Designing an antibody Fv against RaiA

The target is the ribosome-associated translation inhibitor RaiA from Moritella: MTFEITSKEIKVTAPMREKLAMKYAKLERFNIPMINPHVTITKDKNCIKKLEASIHLPQGQLLAVSEGEDLYAAITILGQKLERQLNKYSDKHAAHSSGKEQCRAGVISGEELPDEKVSDDELEVAEY

The starting Fv, numbered sequentially along each chain, is: VH: QVQLVQSGAEVKKPGSSVKVSCKASGYTLKDHALEWVRQAPGQGLEWMGIINLNTGRADYNQRFKGRVTITADESTSTAYMELSSLRSEDTAVYYCARIAIIRTPIFDLWGQGTLVTVSS VL: DIVMTQTPLSLSVTPGQPASISCRSSQSLLQINGNSYLHWYLQKPGQSPQLLIYEASNRFSGVPDRFSGSGSGTDFTLKISRVEAEDVGVYYCMQNEDVPWTFGQGTKLEIK

Co-folded model of the target and the binder:
């Protein structure tokens, strides 16, 4: 899966782009249209890399952040966060396909994610 | 009855190509991602690649990159896997498998398998 | 690639007795949500693989409760509390934490 990559302080090479695309190929299994997948990479003065992902969905948006000294580890964690949000998105979508449209689904695209993100904070803390 | 029905066994010569079909019956092909897995005789299972059926985008196991093409035709409810530049070590049973929607992508439905024999 | 190692590779079990199969991954399969992306499949003779256990410990629909899975991270176990004749086949663990998905070598279960 290919992301558009923006980086200010790290030169993004073709091998790095290929690694990202391969690392996120697993997201194709959700069978969802993903629009303008984008990753921004920044580095602070302590050499901590921050990765921010943005993906637009038909009825929502995914926003995820990871940080770390090791770029590859941060890429892995970012992928896990995106996958977890896709699981939640898929659960909502499957419930609606049972014959009813969910009222709150129409708001997801404007507000990043959401109410689930508050629940995820506890899980994310436990997993760090 | 929900099932994946694959094309019949094939015998191929080295250097040729094979295209295996996988037809969805009893469900809408586009609703699930589809993967291909192979099994050499007396051996374990090897993942080949995946297709997102809403976008038509496919991703492959790097060991097959350049030789494998996964496609689908929704009008016939059929997915395809084409393997080119065949070698004798490509002799295997080829499976298509559907990914269950939601939570954990797991193979909840498998085709019956297609034996491809590569011999001179 | 994540290497999946199963032990034993072959089991011969008296009907009614328990069986245990180990699977070890070369890298952690633990997600940040606490789940491990490790799954168990059974391939009965002449059949396609079928799902038994997903996410280390969850039985798939229709799977008898004599099958149970446990473990997390890198070490996983499939247990059959009382082996029956219909349990004959090859058992595979599989990871889908990282591409490419990879399977263990398989454990062949036979009845004595």
């Amino acid at each position: 899966m290919t992301f558009e990559i923006t980086s200010k302080e790290i030169k993004v090479t073709a091998p790095m782009r290929e690694k990202l695309a391969m690392k996120y190929a697993k997201l194709e299994r959700f069978n969802i249209p993903m629009i303008n997948p984008h990753v921004t990479i920044t580095k602070d003065k302590n050499c901590i890399k921050k990765l921010e992902a943005s993906i637009h969905l038909p009825q929502g948006q995914l926003l995820a952040v990871s940080e770390g000294e090791d770029l590859y580890a941060a890429i892995t964690i970012l992928g896990q966060k995106l996958e977890r949000q896709l699981n939640k998105y898929s659960d909502k979508h499957a419930a609606h396909s049972s014959g009813k449209e969910q009222c709150r689904a129409g708001v997801i695209s404007g507000e990043e994610l959401p109410d689930e993100k508050v629940s995820d904070d506890e899980l994310e803390v436990a997993e760090y | 009855q929900v099932q994946l029905v694959q094309s019949g066994a094939e015998v191929k010569k080295p250097g040729s190509s094979v295209k295996v079909s996988c037809k969805a019956s009893g469900y809408t092909l586009k609703d699930h991602a589809l993967e291909w897995v192979r099994q050499a005789p007396g051996q374990g299972l090897e993942w080949m690649g995946i297709i997102n059926l809403n976008t038509g985008r496919a991703d492959y196991n790097q060991r097959f990159k350049g030789r494998v093409t996964i496609t689908a035709d929704e009008s016939t409810s059929t997915a395809y896997m084409e393997l080119s530049s065949l070698r004798s070590e490509d002799t295997a049973v080829y499976y298509c498998a559907r990914i269950a929607i939601i939570r954990t992508p797991i193979f909840d439905l498998w085709g019956q398998g297609t034996l491809v024999t590569v011999s001179s | 690639d994540i290497v999946m190692t199963q032990t034993p590779l072959s089991l011969s079990v008296t009907p009614g007795q328990p069986a245990s199969i180990s699977c070890r991954s070369s890298q952690s399969l633990l997600q940040i949500n606490g789940n491990s992306y490790l799954h168990w499949y059974l391939q009965k003779p002449g059949q396609s693989p079928q799902l038994l256990i997903y996410e280390a410990s969850n039985r798939f629909s229709g799977v008898p409760d004599r099958f149970s899975g446990s473990g997390s991270g890198t070490d996983f176990t499939l247990k059959i509390s009382r082996v029956e004749a219909e349990d004959v086949g090859v058992y595979y663990c599989m990871q889908n934490e990282d591409v490419p998905w990879t399977f263990g070598q398989g454990t062949k279960l036979e009845i004595k």

Every structure and every effect on binding here is a computational prediction, not a measurement.

Round 1 makes the mutation VL Q31→N, and this binder is a stronger predicted hit than the starting design. Both side chains rest against target Q80 from CDR-L1, asparagine being one methylene shorter. Elsewhere, VL W101 loses its contact with target R29, so the contacts do not explain the gain. This variant becomes the template, the best design so far, on which new mutations are made and judged.

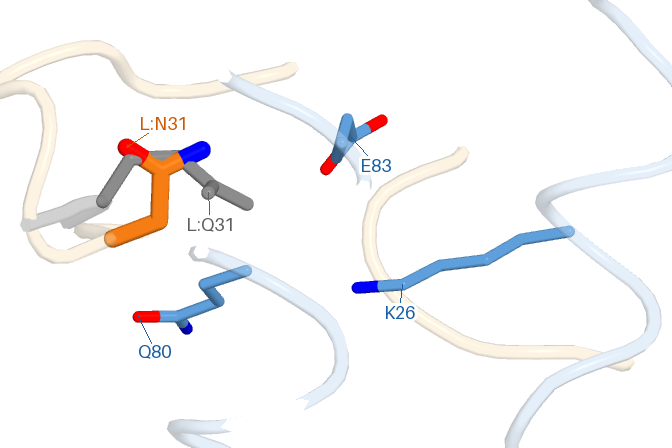
VL Q31→N is shown with the old side chain in gray, the new one in orange, and target K26, Q80 and E83 in blue. Throughout, dashed lines are the polar contacts of just the one model drawn; the text goes by what most predictions agree on, which may be fewer bonds.

In round 2, with VH R57→K, predicted binding goes down sharply. The arginine in CDR-H2 lies against target M1 and E28 and forms a salt bridge with the latter. With lysine, the complex cannot be modelled reliably. Keeping the positive charge is apparently not enough, and the template stands.

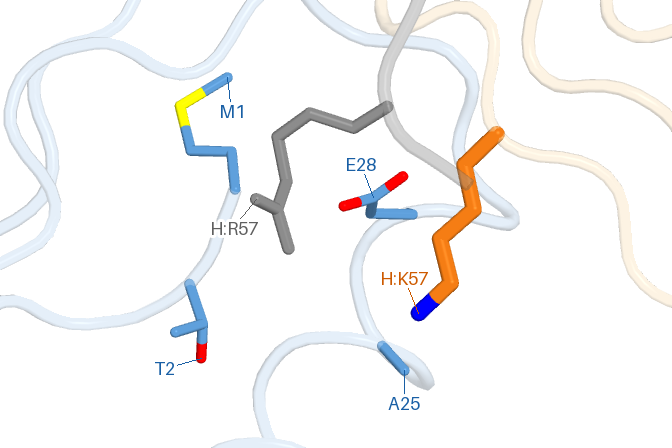
VH R57→K is shown with target M1, T2, A25 and E28.

Round 3 tries VL N33→Y, which appears to boost computed binding. In CDR-L1, asparagine touches and hydrogen bonds to target R84, while tyrosine keeps only the packing. The Fv shifts, bringing VH I101 and P105 onto target F30 and VH E35 onto target R29, at the cost of hydrogen bonds to target M1 and Q80. The gain may owe as much to this new seating as to the ring itself. The mutation joins the template.

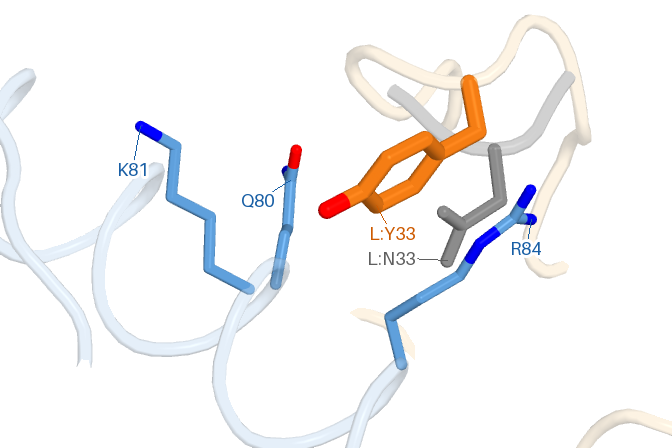
VL N33→Y is shown with target Q80, K81 and R84.

What VL Y37→E does to predicted binding in round 4 is weaken it greatly. This CDR-L1 tyrosine leans on target E83 and hydrogen bonds to it. Glutamate instead sets one negative charge beside another, and the Fv moves, taking VH P105 off target F30. Repulsion and the lost hydrogen bond probably both contribute. The tyrosine stays.

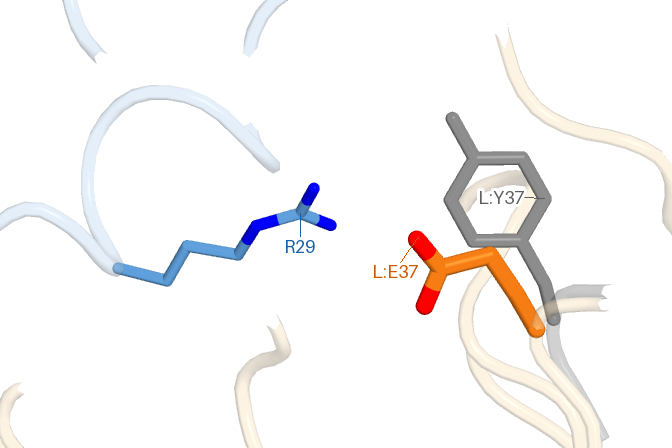
VL Y37→E is shown with target R29, the old binder overlaid on the new pose.

When you put VL Y33→D into the binder in round 5, predicted affinity falls steeply. Aspartate gives up the ring's contact with target R84 and only grazes target N87. The pose changes too, and the contacts of VH E35 with target R29 and VH I101 with target F30 disappear. This template seems to rely on the tyrosine for its seating, and keeps it.

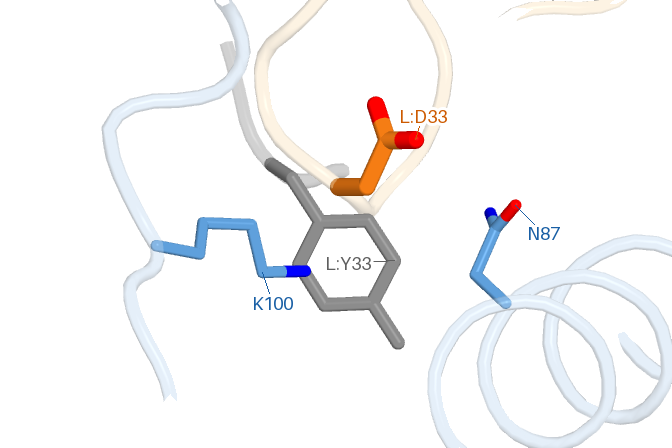
VL Y33→D is shown with target N87 and K100, the old binder overlaid on the new pose.

Round 6 combines VH K30→Q with VL Y33→D, giving a much weaker predicted hit than the template. VH position 30, in CDR-H1, bonds to target N31 through its backbone, which glutamine does too. The aspartate now hydrogen bonds to target N87, but the packing against target R84 is again lost. Round 5 suggests that the aspartate suffices to explain the drop. Neither mutation is kept.

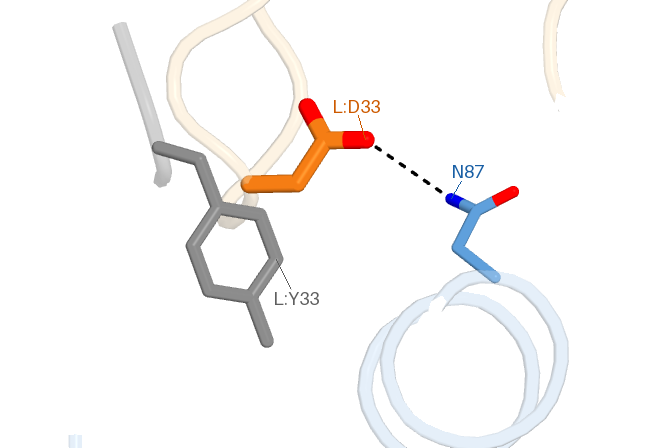
VL Y33→D is shown with target N87, the old binder overlaid on the new pose.

In round 7, with VH R57→P and VL V99→W, modelled binding goes far down. Arginine had contacted target M1 and E28, and the CDR-L3 valine had rested on target M22 and K26, but the variant has no dependable placement. Proline may distort its loop, or tryptophan may be too bulky. The effects cannot be separated, and both mutations are dropped.

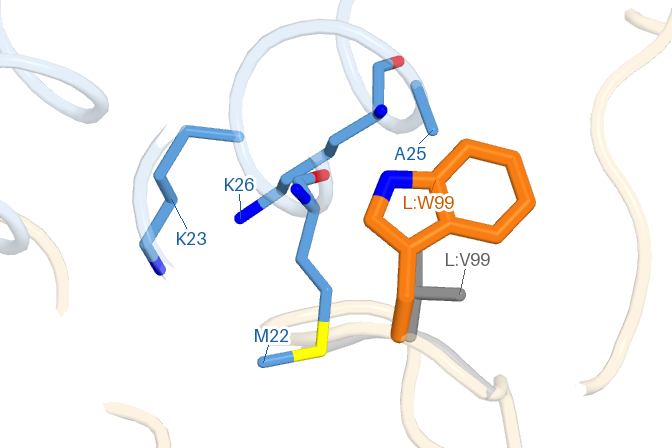
VL V99→W is shown with target M22, K23, A25 and K26, the variant overlaid on the earlier pose.

Round 8 tries VH T104→V, which appears neutral for predicted binding. Valine resembles this CDR-H3 threonine in shape but lacks its hydroxyl. A hydrogen bond to target E83 gives way, in a shifted pose, to a backbone hydrogen bond to target N87. The changes may roughly cancel, and the template keeps threonine.

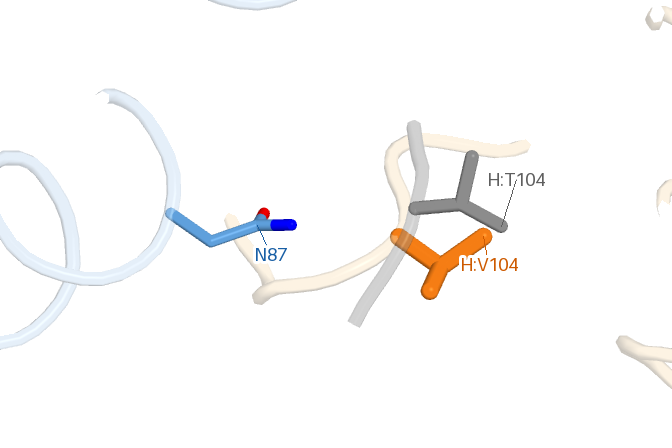
VH T104→V is shown with target N87, the old binder overlaid on the new pose.

What VH T55→S and VL E97→V do to computed binding in round 9 is weaken it. In CDR-H2, serine lacks threonine's methyl group, loses the contact with target P33 and merely brushes target E28. In CDR-L3, valine preserves the backbone hydrogen bond to target K26 but cannot replace the salt bridge to target K23. Either loss could matter, and the pair is set aside.

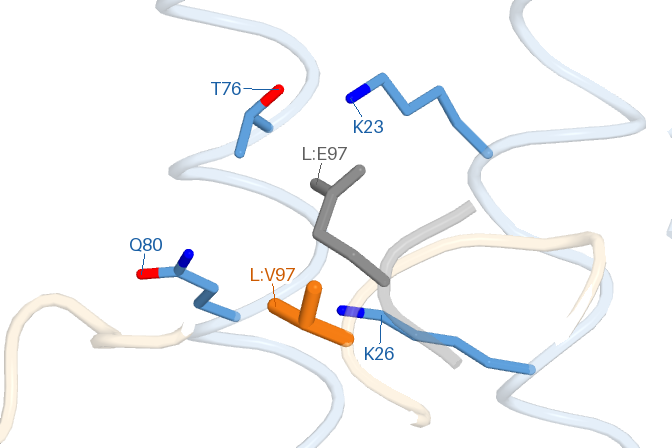
VL E97→V is shown with target K23, K26, T76 and Q80.

When you put VL Y33→E into the binder in round 10, expected affinity falls. Glutamate still lies against target R84 and even adds a salt bridge, while VL N31 leaves target Q80 and VH E35 leaves target R29. Its longer reach may explain why it costs less than aspartate. A new charge pair does not guarantee an improvement, and tyrosine remains.

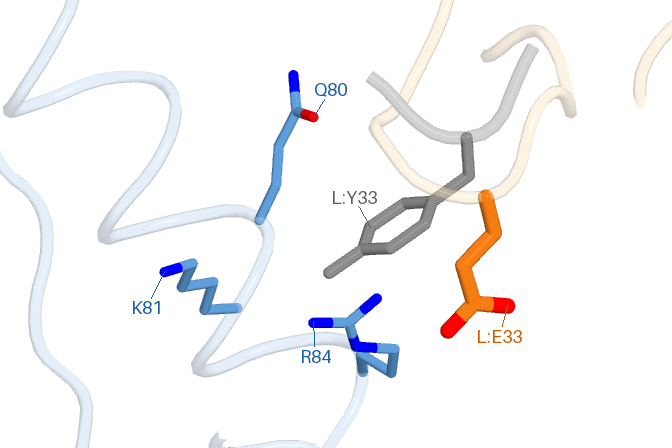
VL Y33→E is shown with target Q80, K81 and R84.

Round 11 makes VL I32→H, and the binder is a far weaker predicted hit. From CDR-L1, isoleucine nestles against I77, Q80 and K81 on a target helix. Histidine keeps the backbone hydrogen bond to target Q80 but packs only against target I77. A branched hydrocarbon probably fits this surface better than a flat, polar ring, and isoleucine is retained.

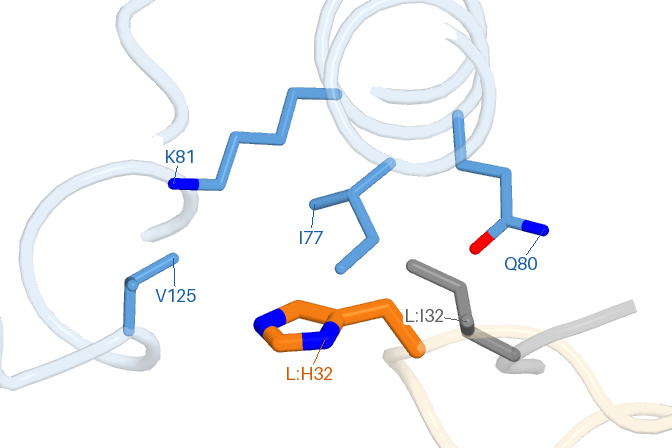
VL I32→H is shown with target I77, Q80, K81 and V125.

In round 12, with VH E35→M and VL N96→T, predicted binding goes down heavily. The CDR-H1 glutamate had touched target R29, and the CDR-L3 asparagine had made a backbone hydrogen bond to target K26. Neither replacement holds a lasting contact, and VH I101 and P105 come off target F30. Removing an acid near an arginine is a plausible cost, though it is not tested alone. The template is unchanged.

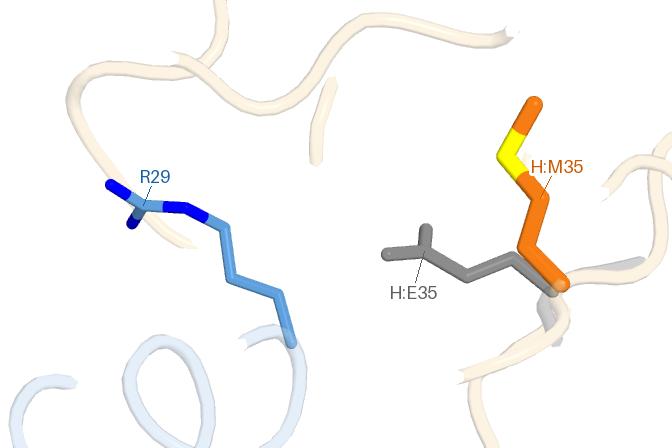
VH E35→M is shown with target R29.

Round 13 tries VH H32→Y with VH R57→V, a pair that appears to compromise modelled binding. VH position 32, in CDR-H1, hardly reaches target N31 with either side chain. Valine touches target E28 but forfeits the salt bridge and the contact with target M1. The contacts point toward the valine without proving it responsible, and neither mutation is carried forward.

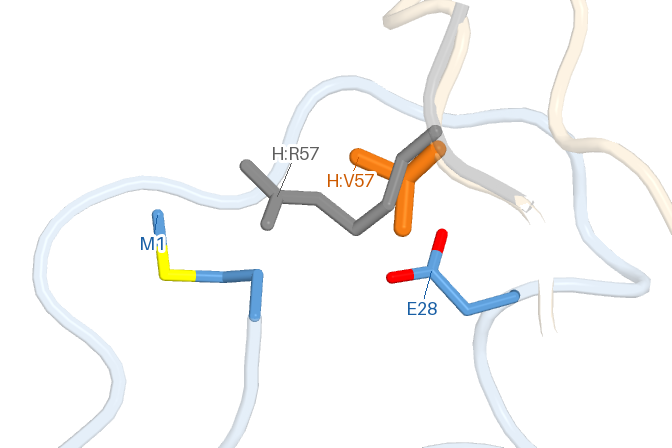
VH R57→V is shown with target M1 and E28, the old binder overlaid on the new pose.

What VH R57→F does to predicted binding in round 14 is strengthen it. Phenylalanine also forfeits the salt bridge, but it spreads across target Y24, A25 and E28, while VH D31 and N52 gain hydrogen bonds to target N31. Charge thus looks dispensable here. Arginine and phenylalanine both end in a broad, flat group that lysine, proline and valine lack, so shape may be what counts. The mutation enters the template.

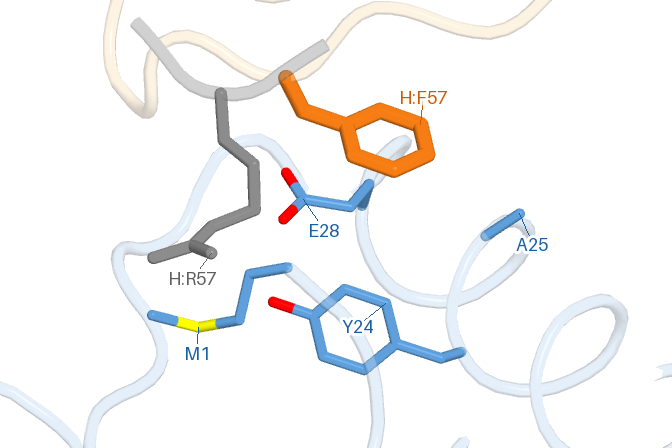
VH R57→F is shown with target M1, Y24, A25 and E28.

When you put VL N96→D and VL W101→F into the binder in round 15, computed affinity rises. Both sit in CDR-L3. Aspartate keeps the backbone hydrogen bond to target K26 and adds packing and a salt bridge with target R29. Phenylalanine, like tryptophan, rests on target K26 and R29, and VH A33 gains contacts with target R29 and N31. The salt bridge is an appealing explanation, but neither mutation is isolated. Both join the template.

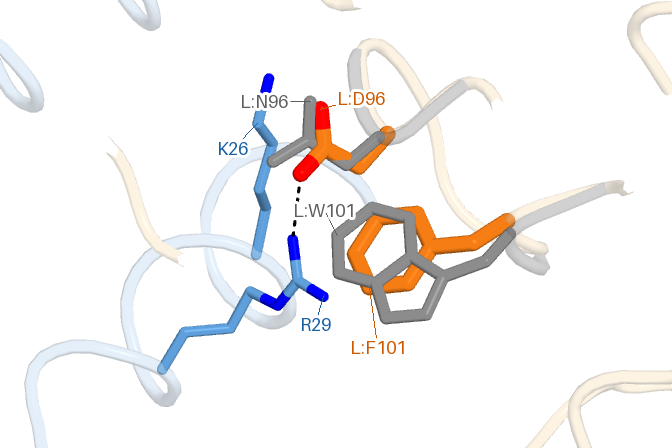
VL N96→D and VL W101→F are shown with target K26 and R29.

Round 16 makes VL Y33→D on this template, and the binder is a comparable predicted hit. Tyrosine's contacts with target Q80 and R84 vanish, and aspartate finds no stable partner. New links from VL N31 to target E83 and from VL E97 to target K26 and Q80 may compensate. The contrast with round 5 suggests that a mutation's cost depends on the rest of the binder. The template keeps tyrosine.

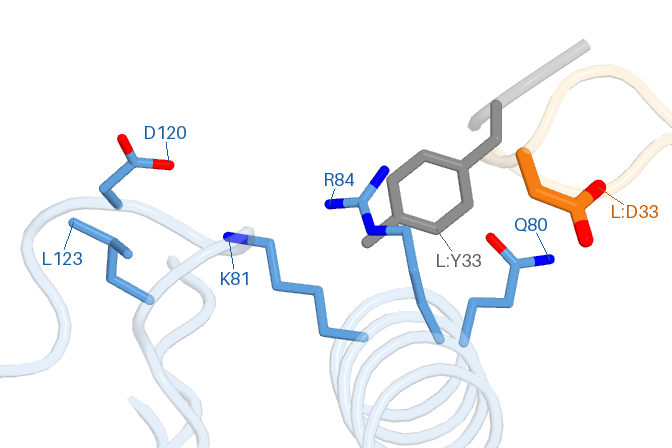
VL Y33→D is shown with target Q80, K81, R84, D120 and L123.

In round 17, with VL F101→D, predicted binding goes down. Aspartate forms a salt bridge with target R29 but loses the ring's packing against target K26 and R29, and VL D96 no longer packs against that arginine either. Covering these long side chains seems worth more than another charge, and phenylalanine stays.

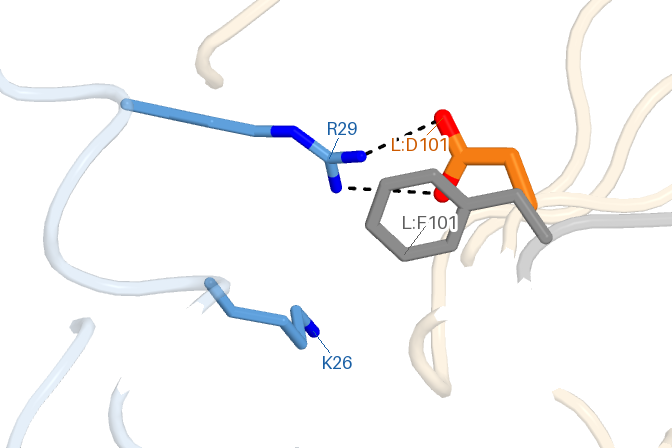
VL F101→D is shown with target K26 and R29.

The best design overall comes from round 15 and is predicted to bind far better than the start. It carries VH R57→F with VL Q31→N, N33→Y, N96→D and W101→F: VH: QVQLVQSGAEVKKPGSSVKVSCKASGYTLKDHALEWVRQAPGQGLEWMGIINLNTGFADYNQRFKGRVTITADESTSTAYMELSSLRSEDTAVYYCARIAIIRTPIFDLWGQGTLVTVSS VL: DIVMTQTPLSLSVTPGQPASISCRSSQSLLNIYGNSYLHWYLQKPGQSPQLLIYEASNRFSGVPDRFSGSGSGTDFTLKISRVEAEDVGVYYCMQDEDVPFTFGQGTKLEIK

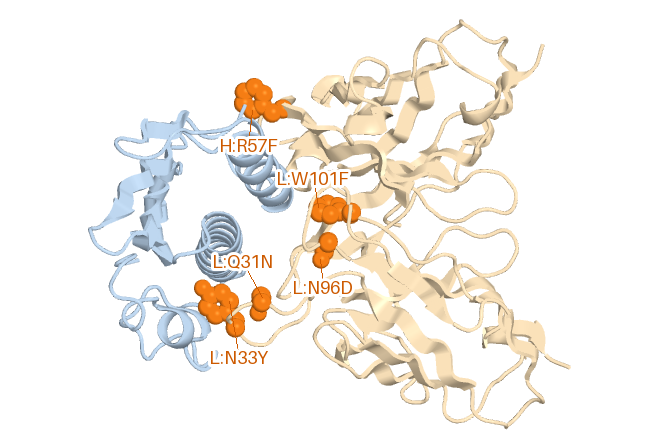
The final complex is shown with the target in pale blue, the binder in pale orange, and side chains that differ from the start as orange spheres.

The predictions favor a binder that surrounds target R29 with both charge and packing. Acids at VH 35 and VL 96 supply the salt bridges, while an aromatic ring at VL 101 covers target K26 and R29. Nonpolar VH I101 and P105 meet target F30, VH residues 52 to 54 hydrogen bond to the target loop around N31, and VL D98 pairs with target K19 and K23.

They also favor a broad, flat side chain at VH 57, with phenylalanine the best tried, although in the final model it touches only target M1. Along the target helix from I77 to R84, they prefer asparagine at VL 31, a branched hydrophobic residue at VL 32, and tyrosines at VL 33 and 37, with VL 33 more tolerant in the final design.

The changes to avoid, by these predictions, are an acid at VL 37 beside target E83, a polar ring at VL 32, and lysine as a stand-in at VH 57. Trading the ring at VL 33 or VL 101 for a salt bridge is also disfavored, which suggests that this target's arginines and lysines are surfaces to pack against as well as charges to pair.